# Replacing residues in a nanobody against endoribonuclease YbeY

The target was endoribonuclease YbeY from Alphaproteobacteria.

Target sequence: MSDDGPRPSPGNVPAGTALDIDVVRHDGAWAERGIGDAMVELAAHAALAVAPPLKDARYELTIVLTDDAEIGQLNRTWRGKDQPTNVLSFPAGDIPHGAEGAENAVHGGCVPLGDVVIAFETTEAEAAEKAITLPDHVSHLVVHGTLHLLGFDHLDDAEAEQMEGLERQALASLGISDPYADDDDPAADRGTDGKAGLAEIV

Starting nanobody, numbered sequentially along the chain: EVQLVESGGGLVQTGDSLRLSCAASGSTARISGAAWFRQAPGKQRELVARVNAGGEANYADFAKVRFTISRDTAKQTVYLQMSSLRPEDTAVYYCAVLLRARVYWGQGTQVTVSS

Backbone model:
């Protein structure tokens, strides 16, 4: 019986906190490449476990698996950027990780975190460039996008280091190697996201 | 099936105000984002304003002072209040709504500002 690496534990999440995850497939050859709902859900839970919201509630999260065409349209529409990107995060509101004022329970204690949208072709190309598996790269992007919805960002070096630390912890709990360990490449270095186009908040 | 119903456009004079409305129906899902775009004759479609689910709004430079985007979550409706209208604001105005990570577009409503 293999117990390869820690999995996110509900015990790291406050009692009475739940995360409802909706994985929605718009486009892209995700299933053919082994990207199933369970691994995506596990990555989202790993992010919540390392950065639990302060307020007990039922949180909602939508993860959209799509293609470069759709995410490019979203990027242009909502950020004014005329290019595809690997992942976009659409927060539902403020979800403070260290402050009061988590979005008040909207209806029956349900608090939407927002949407994470991931593009197939860009993600596949990045995984190939980094010589990592597509499932591992997808898991990283899900963790990254979910942390954005939880209120983390990478606007300066201190924020970037904090967010990257949480990403490493979440990915380690999934048995995934540190995605920032090989950032000795000058072309890939110094960005808080390691490459141009890692998730931006909308 | 999601449907967007835009209203409030029309012919007005320079200096007038207009309020555009965009009502989403056919889904109980929370609107994750909403935006107004406009397209003048011979020009590319451009962002006017957007608002996220939490009510934070962002505006194009030409709109920052004169226009206000808002929404009524109970009615699933998004508004664009336009004040101090000018002839260069003449355009077809389009509502865009993000529901469950999919963008829906309205058919557009004409706003014409005469001098």
């Amino acid at each position: 019986m293999s117990d390869d690496g820690p999995r996110p534990s509900p015990g790291n999440v406050p009692a009475g906190t739940a995360l409802d995850i909706d994985v929605v497939r718009h486009d892209g050859a995700w299933a053919e490449r082994g990207i199933g709902d369970a691994m995506v859900e596990l990555a989202a839970h790993a992010a919540l476990a390392v950065a639990p919201p302060l307020k007990d509630a039922r949180y909602e999260l939508t993860i959209v698996l799509t293609d470069d065409a759709e995410i490019g349209q979203l990027n242009r529409t909502w950020r004014g950027k005329d290019q595809p990107t690997n992942v976009l995060s659409f927060p539902a509101g403020d979800i403070p990780h260290g402050a009061e004022g988590a979005e008040n329970a909207v209806h029956g204690g349900c608090v939407p975190l927002g949407d994470v949208v991931i593009a197939f072709e860009t993600t596949e190309a990045e995984a190939a460039e980094k010589a990592i598996t597509l499932p591992d790269h997808v898991s990283h992007l899900v963790v990254h996008g979910t942390l954005h919805l939880l209120g983390f960002d990478h606007l300066d070096d201190a924020e970037a280091e904090q967010m990257e630390g949480l990403e490493r912890q979440a990915l380690a709990s999934l048995g995934i190697s540190d995605p920032y360990a090989d950032d000795d490449d000058p072309a890939a270095d110094r960005g808080t996201d390691g490459k141009a186009g890692l998730a931006e908040i909308v | 099936e999601v449907q967007l119903v835009e209203s409030g456009g029309g012919l007005v004079q320079t200096g007038d105000s207009l309020r555009l409305s965009c009502a989403a129906s056919g889904s109980t899902a929370r609107i994750s984002g909403a935006a107004w775009f406009r397209q003048a004759p011979g020009k590319q479609r451009e962002l006017v304003a957007r608002v996220n689910a939490g009510g934070e709004a962002n505006y194009a430079d030409f709109a920052k002072v004169r226009f206000t985007i808002s929404r009524d979550t109970a009615k699933q409706t998004v508004y664009l209040q336009m004040s101090s209208l000018r002839p260069e604001d003449t355009a077809v105005y389009y509502c865009a709504v993000l529901l469950r990570a999919r963008v829906y577009w309205g058919q557009g409503t004409q706003v014409t500002v005469s001098s």

All structures and binding effects were computed rather than measured.

## Round 1: A34V+A101S

The A34V+A101S variant, modelled in complex with the target, was seemingly a much weaker binder than the starting design, which remained the parent sequence. Binder Ala34 in CDR1 had only grazed target Trp78, whereas Ala101 in CDR3 had rested against target Val64 and Asp115. The variant could not be placed reliably, leaving its contacts unknown.

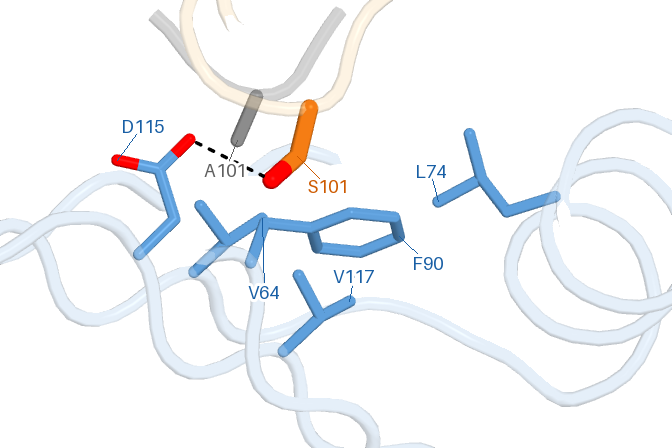
A101S is shown with the old side chain in gray, the new one in orange, and target residues including Val64, Phe90 and Asp115 in blue. These views use one predicted model apiece and draw its polar contacts as dashes; only those that persist from model to model count as bonds in the text.

## Round 2: G54A+A101S

Our model suggested that G54A+A101S greatly hindered recognition of the target, and the pair was dropped. Binder Gly54 in CDR2 had made no lasting contact, and the variant had no dependable pose. Serine at binder position 101 was common to both losses, perhaps because a hydroxyl suited the nonpolar target Val64 poorly, but it was not tested alone.

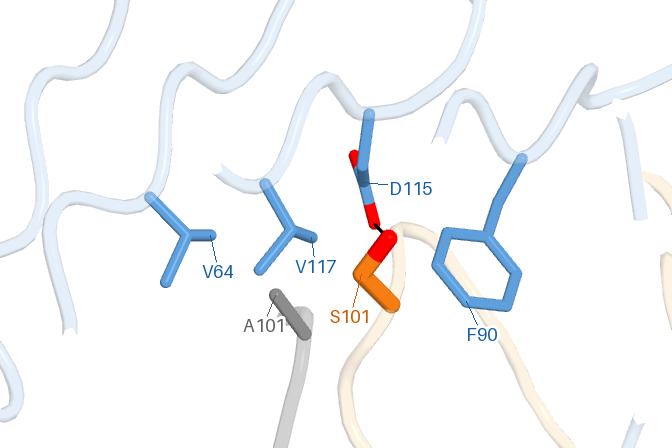
A101S is shown with target Val64, Phe90, Asp115 and Val117.

## Round 3: E56H+A101N

Variant E56H+A101N was predicted to be strongly affinity-lowering and was discarded. Binder Glu56 in CDR2 had lacked a steady partner, and again no convincing complex emerged. The recurring losses suggested that polar side chains were poor substitutes for binder Ala101, although the accompanying replacements could have contributed.

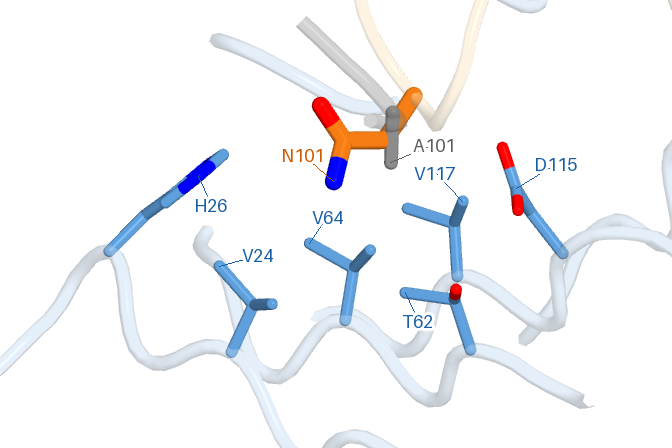
A101N is shown with target Val24, His26, Val64 and Asp115.

## Round 4: R30A+G54S

Modelled with the target, R30A+G54S seemed to bind about as well as the parent sequence, which was retained. In the binder's CDR1, Arg30 had lain against target Pro112; alanine kept that contact and also touched target Ala92. Binder Ser54, like glycine, found no regular partner. The arginine's charge therefore appeared dispensable.

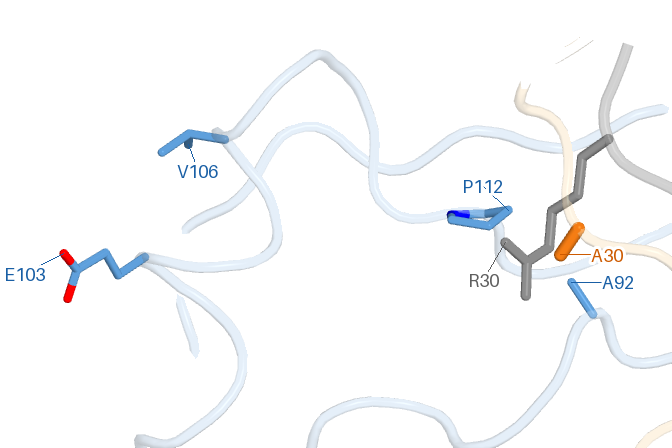
R30A is shown with target Ala92, Glu103, Val106 and Pro112.

## Round 5: S32A+A35L

Our model suggested that S32A+A35L hindered recognition, so neither replacement was kept. Binder Ser32 had brushed target Pro91 and Asp115, while binder Ala35 had sat against Trp78 on a target helix. Leucine may have been too bulky beside that indole ring, though the variant's placement was too uncertain to tell.

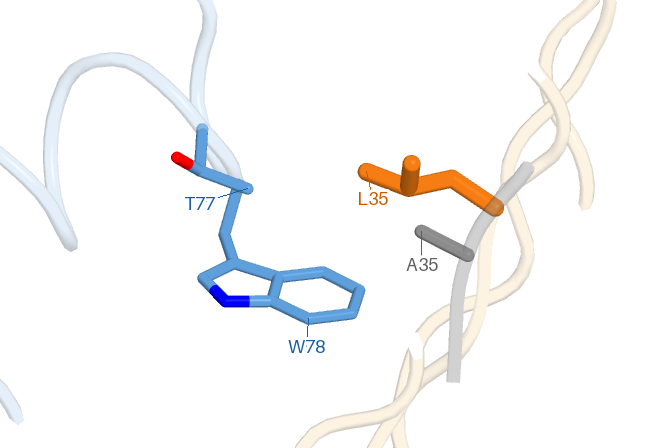
A35L is shown with target Thr77 and Trp78.

## Round 6: R30Y+G33Q

Variant R30Y+G33Q was annotated as strongly affinity-enhancing in the prediction and became the parent sequence. Where arginine had touched only target Pro112, binder Tyr30 also met target Glu60, His107 and Gly114, and hydrogen-bonded to Asp115 and the Gly114 backbone. Binder Gly33 had scarcely reached target Trp78, but glutamine lay against both Trp78 and Phe90.

Elsewhere, the backbone of binder Thr28 gained a hydrogen bond to target His107, and binder Ala101 lost contact with target Asp115. Either replacement could have driven the gain: tyrosine offered a broad ring with a polar tip, while glutamine extended toward aromatic surface that glycine could not cover.

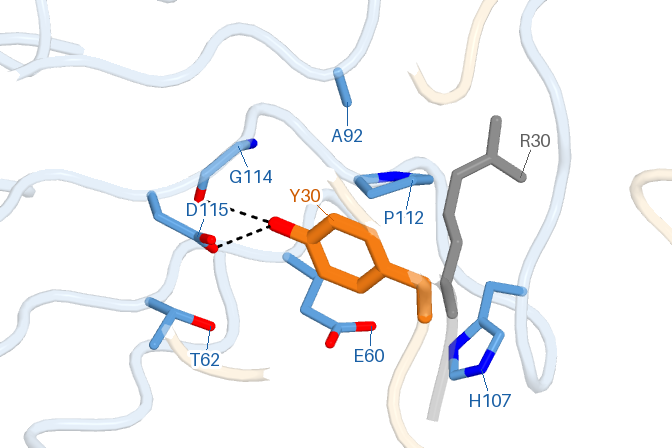
R30Y is shown with target Glu60, His107, Pro112, Gly114 and Asp115.

## Round 7: A35W+L98G

The modelled A35W+L98G variant was seemingly a much weaker binder and was set aside. Binder Ala35 and the CDR3 residue Leu98 had both touched target Trp78, with the leucine also reaching target Phe90. No trustworthy pose resulted, but tryptophan plausibly crowded this patch while glycine removed nonpolar contact.

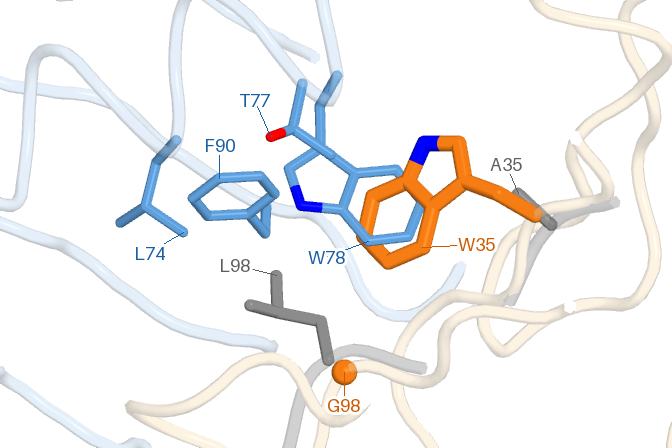
A35W+L98G, laid onto the parent's pose, is shown with target Leu74, Thr77, Trp78 and Phe90.

## Round 8: A35F+R50W

Our model suggested that A35F+R50W severely hindered recognition, and the parent sequence stood. Binder Arg50 in CDR2 had leaned on target Trp78 and Val202; the variant's contacts could not be established. Leucine, tryptophan and phenylalanine in place of binder Ala35 had each accompanied a loss, consistent with little room beside target Trp78, although none was tried alone.

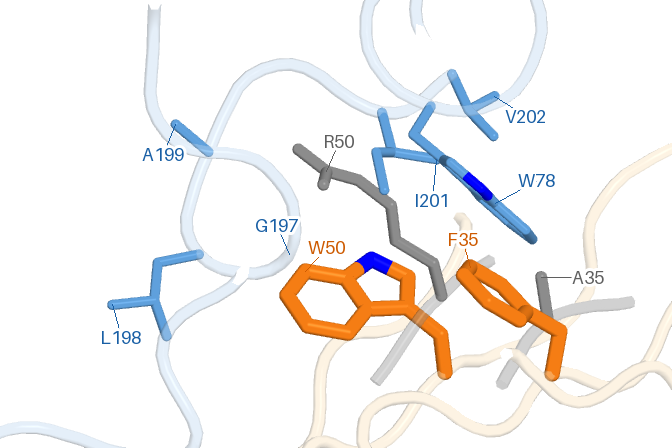
A35F+R50W is shown with target Trp78, Ile201 and Val202.

## Round 9: Y30F+S32F

Variant Y30F+S32F was computed to be strongly affinity-lowering and was rejected. Binder Phe30 held none of the tyrosine's contacts. Binder Ser32, which in this parent hydrogen-bonded to target Asp115, gave way to a ring against target Ala92 and Pro112. The binder shifted, losing the backbone hydrogen bond from Thr28 to target His107 and gaining one from Arg100 to target Asp115. Removing the hydroxyls, adding bulk, or both could have displaced it.

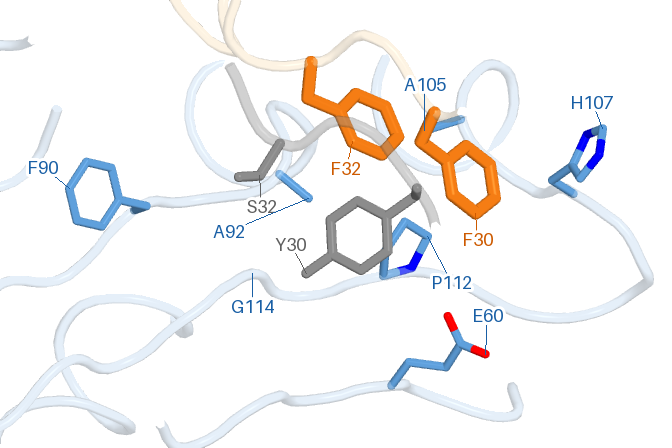
Y30F+S32F is shown with target Ala92, His107, Pro112 and Gly114.

## Round 10: L98V+R102N

In the modelled complex, L98V+R102N appeared to bind far more weakly, and it was not carried forward. The shorter binder Val98 still touched target Trp78 but no longer Phe90. Binder Arg102 had contacted target His26 and formed a salt bridge with Glu70, whereas asparagine only hydrogen-bonded to His26. A new contact between binder Ala96 and target Trp78 apparently did not offset the lost reach and charge.

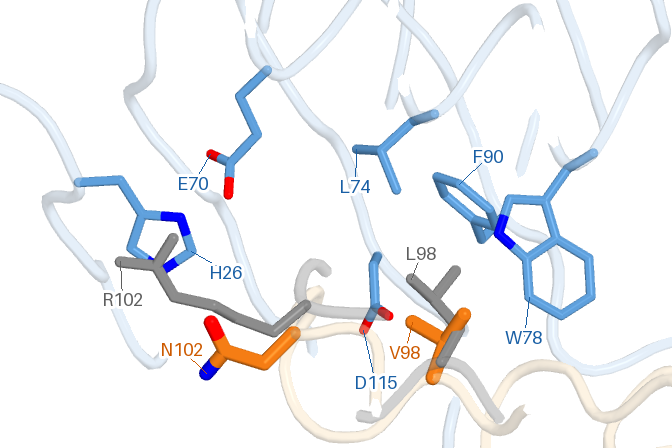
L98V+R102N is shown with target His26, Glu70, Trp78 and Phe90.

## Round 11: Y30Q+R50I

Our model suggested that Y30Q+R50I impaired recognition, leaving the parent sequence unchanged. Of the tyrosine's partners, binder Gln30 retained only target Pro112, so a flexible amide seemed a poor stand-in for the ring and hydroxyl. Binder Ile50 kept the arginine's contact with target Trp78 but not Val202, which may also have mattered.

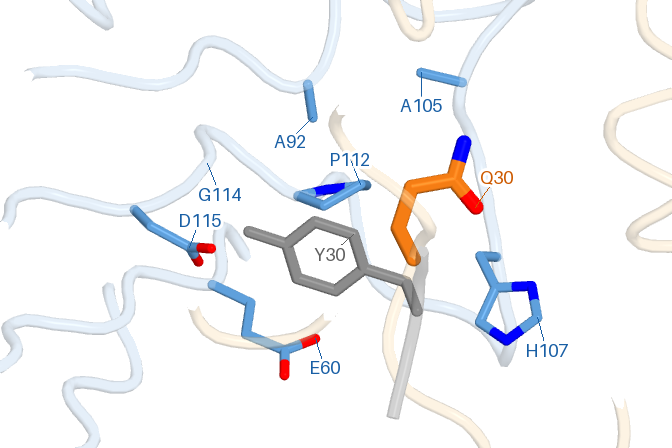
Y30Q is shown with target Glu60, His107, Pro112 and Asp115.

## Round 12: Y30T+V103A

Variant Y30T+V103A was predicted to be affinity-lowering and was dropped. Binder Thr30 touched only target Pro112, its hydroxyl presumably too near the backbone to reach the tyrosine's partners. Shortening binder Val103 removed a contact with target Trp78. Binder Ala96 and Ala101 gained contacts with target Trp78 and Asp115, respectively, apparently without compensating.

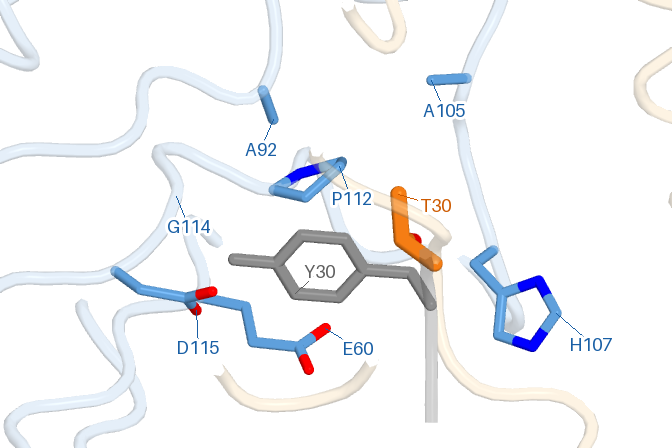
Y30T is shown with target His107, Pro112, Gly114 and Asp115.

## Round 13: S32A+L98Y

The S32A+L98Y variant, modelled with the target, was seemingly a much stronger binder and became the parent sequence. Binder Tyr98 preserved the leucine's contacts with target Trp78 and Phe90, added Leu74 and Asp115, and hydrogen-bonded to that aspartate. Binder Ala32 gave up the serine's bond to the same aspartate and settled against target Ala92.

Tyrosine probably suited this site because its ring could cover nonpolar residues while its hydroxyl reached the neighboring carboxylate. The gain came even though binder Tyr30, Ala101 and Arg102 lost contact with target Glu60, Val64 and His26, respectively.

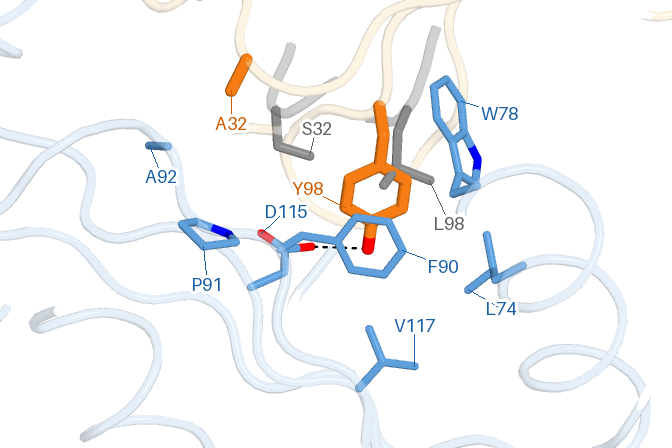
S32A+L98Y is shown with target Leu74, Trp78, Phe90, Ala92 and Asp115.

## Round 14: G54D+Y98L

Our model suggested that G54D+Y98L greatly hindered recognition, and the pair was discarded. Restoring binder Leu98 preserved contact with target Trp78 and Phe90 but forfeited Leu74 and Asp115, although binder Ala101 again touched the latter. Binder Asp54 brought a negative charge close to target Asp94, where glycine had made no stable contact. Repulsion may thus have compounded the loss of tyrosine.

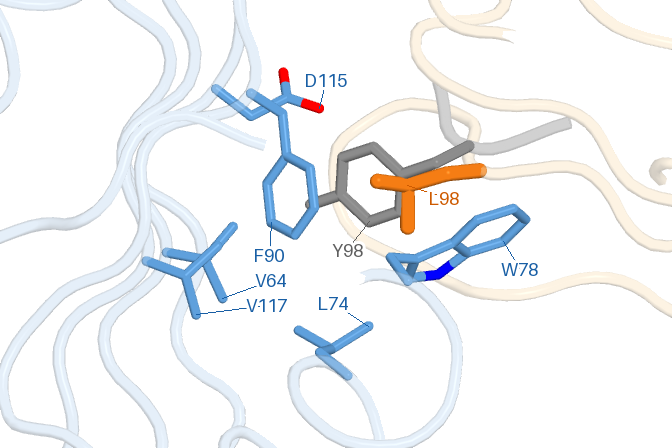
Y98L is shown with target Leu74, Trp78, Phe90 and Asp115.

## Round 15: Y98N+R100P

Variant Y98N+R100P was annotated as strongly affinity-lowering in the prediction and was not kept. Like leucine, binder Asn98 touched target Trp78 and Phe90 but missed Leu74 and Asp115, suggesting that polarity without reach was insufficient. Binder Pro100 lost the arginine's salt bridge to target Glu60 and only skimmed Thr62 and Asp115. Binder Arg102 gained a hydrogen bond to target His26, while binder Arg50 parted from target Arg79.

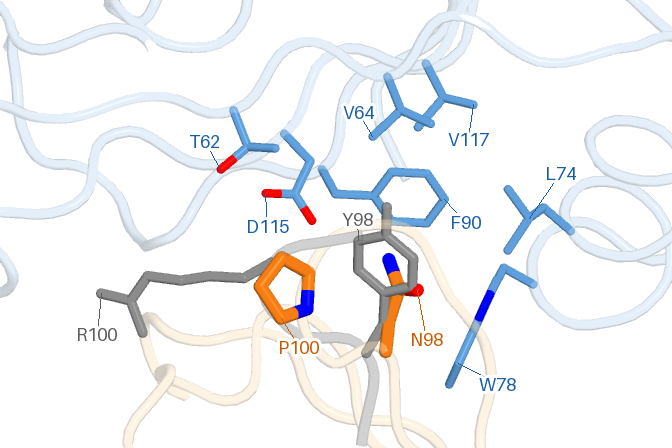
Y98N+R100P is shown with target Thr62, Leu74, Trp78, Phe90 and Asp115.

## Round 16: A29V+G54R

Modelled in complex with the target, A29V+G54R was seemingly a stronger binder, and both replacements were kept. Binder position 29 made no persistent contact as either alanine or valine. Binder Arg54, unlike glycine, formed a salt bridge with Asp153 in a target loop. That charge pairing was the likelier explanation, although an indirect effect of valine on CDR1 could not be excluded.

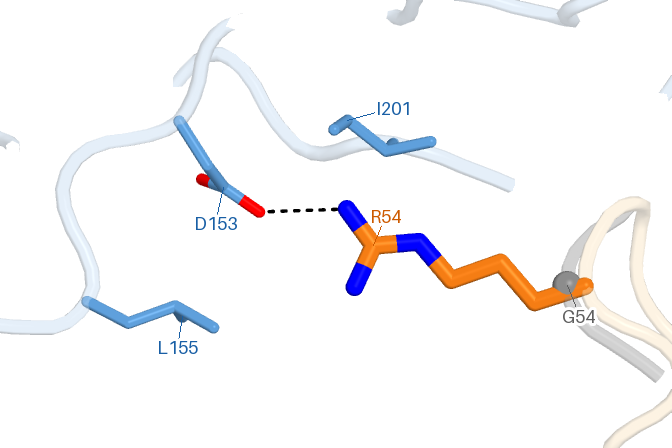
G54R is shown with target Asp153, Leu155 and Ile201.

## The final design and what the predictions favored

The best design carried A29V+R30Y+S32A+G33Q+G54R+L98Y. It had a confidently modelled interface and was predicted to bind far better than the starting nanobody.

Final sequence: EVQLVESGGGLVQTGDSLRLSCAASGSTVYIAQAAWFRQAPGKQRELVARVNARGEANYADFAKVRFTISRDTAKQTVYLQMSSLRPEDTAVYYCAVYLRARVYWGQGTQVTVSS

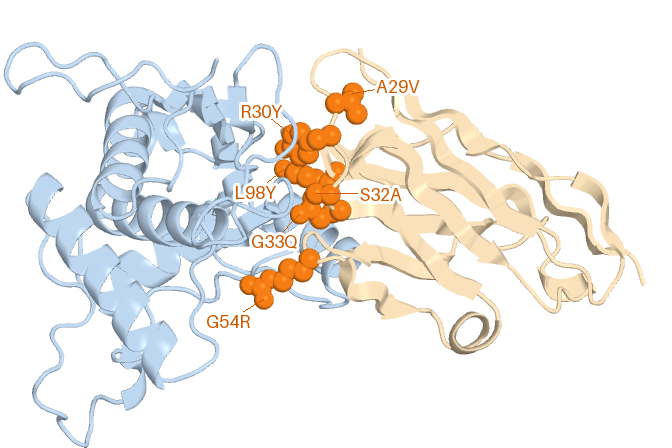
The final complex is shown with the target in pale blue, the binder in pale orange, and side chains that differ from the start as orange spheres.

The predictions favored a binder that covered target Trp78 and Phe90 while offering a hydrogen bond to target Asp115. Tyrosine at binder position 98 did both. Binder Gln33 shared the aromatic patch and hydrogen-bonded to the backbones of target Pro91 and Val202. Around the target helix, the binder's small Ala35 met Trp78, framework Phe37 met Thr77, and Arg50 lay along Trp78 and Arg79, bonding to the Trp78 backbone.

Tyrosine was also favored at binder position 30, although in the final complex it rested on target Ala92 and Pro112 without its earlier hydrogen bonds. Small side chains appeared to allow close approach: binder Ala32 touched target Ala92, and binder Ala53 and Ala101 made backbone hydrogen bonds to target Val202 and Asp115, respectively. Long, positive side chains matched acidic sites, pairing binder Arg54 with target Asp153 and binder Arg100 with target Glu60.

The predictions disfavored binders with bulk at positions 32 or 35, polar replacements at 101, a negative charge at 54, proline at 100, or smaller substitutes for either interface tyrosine. Because replacements always came in pairs, each of these preferences remained an inference.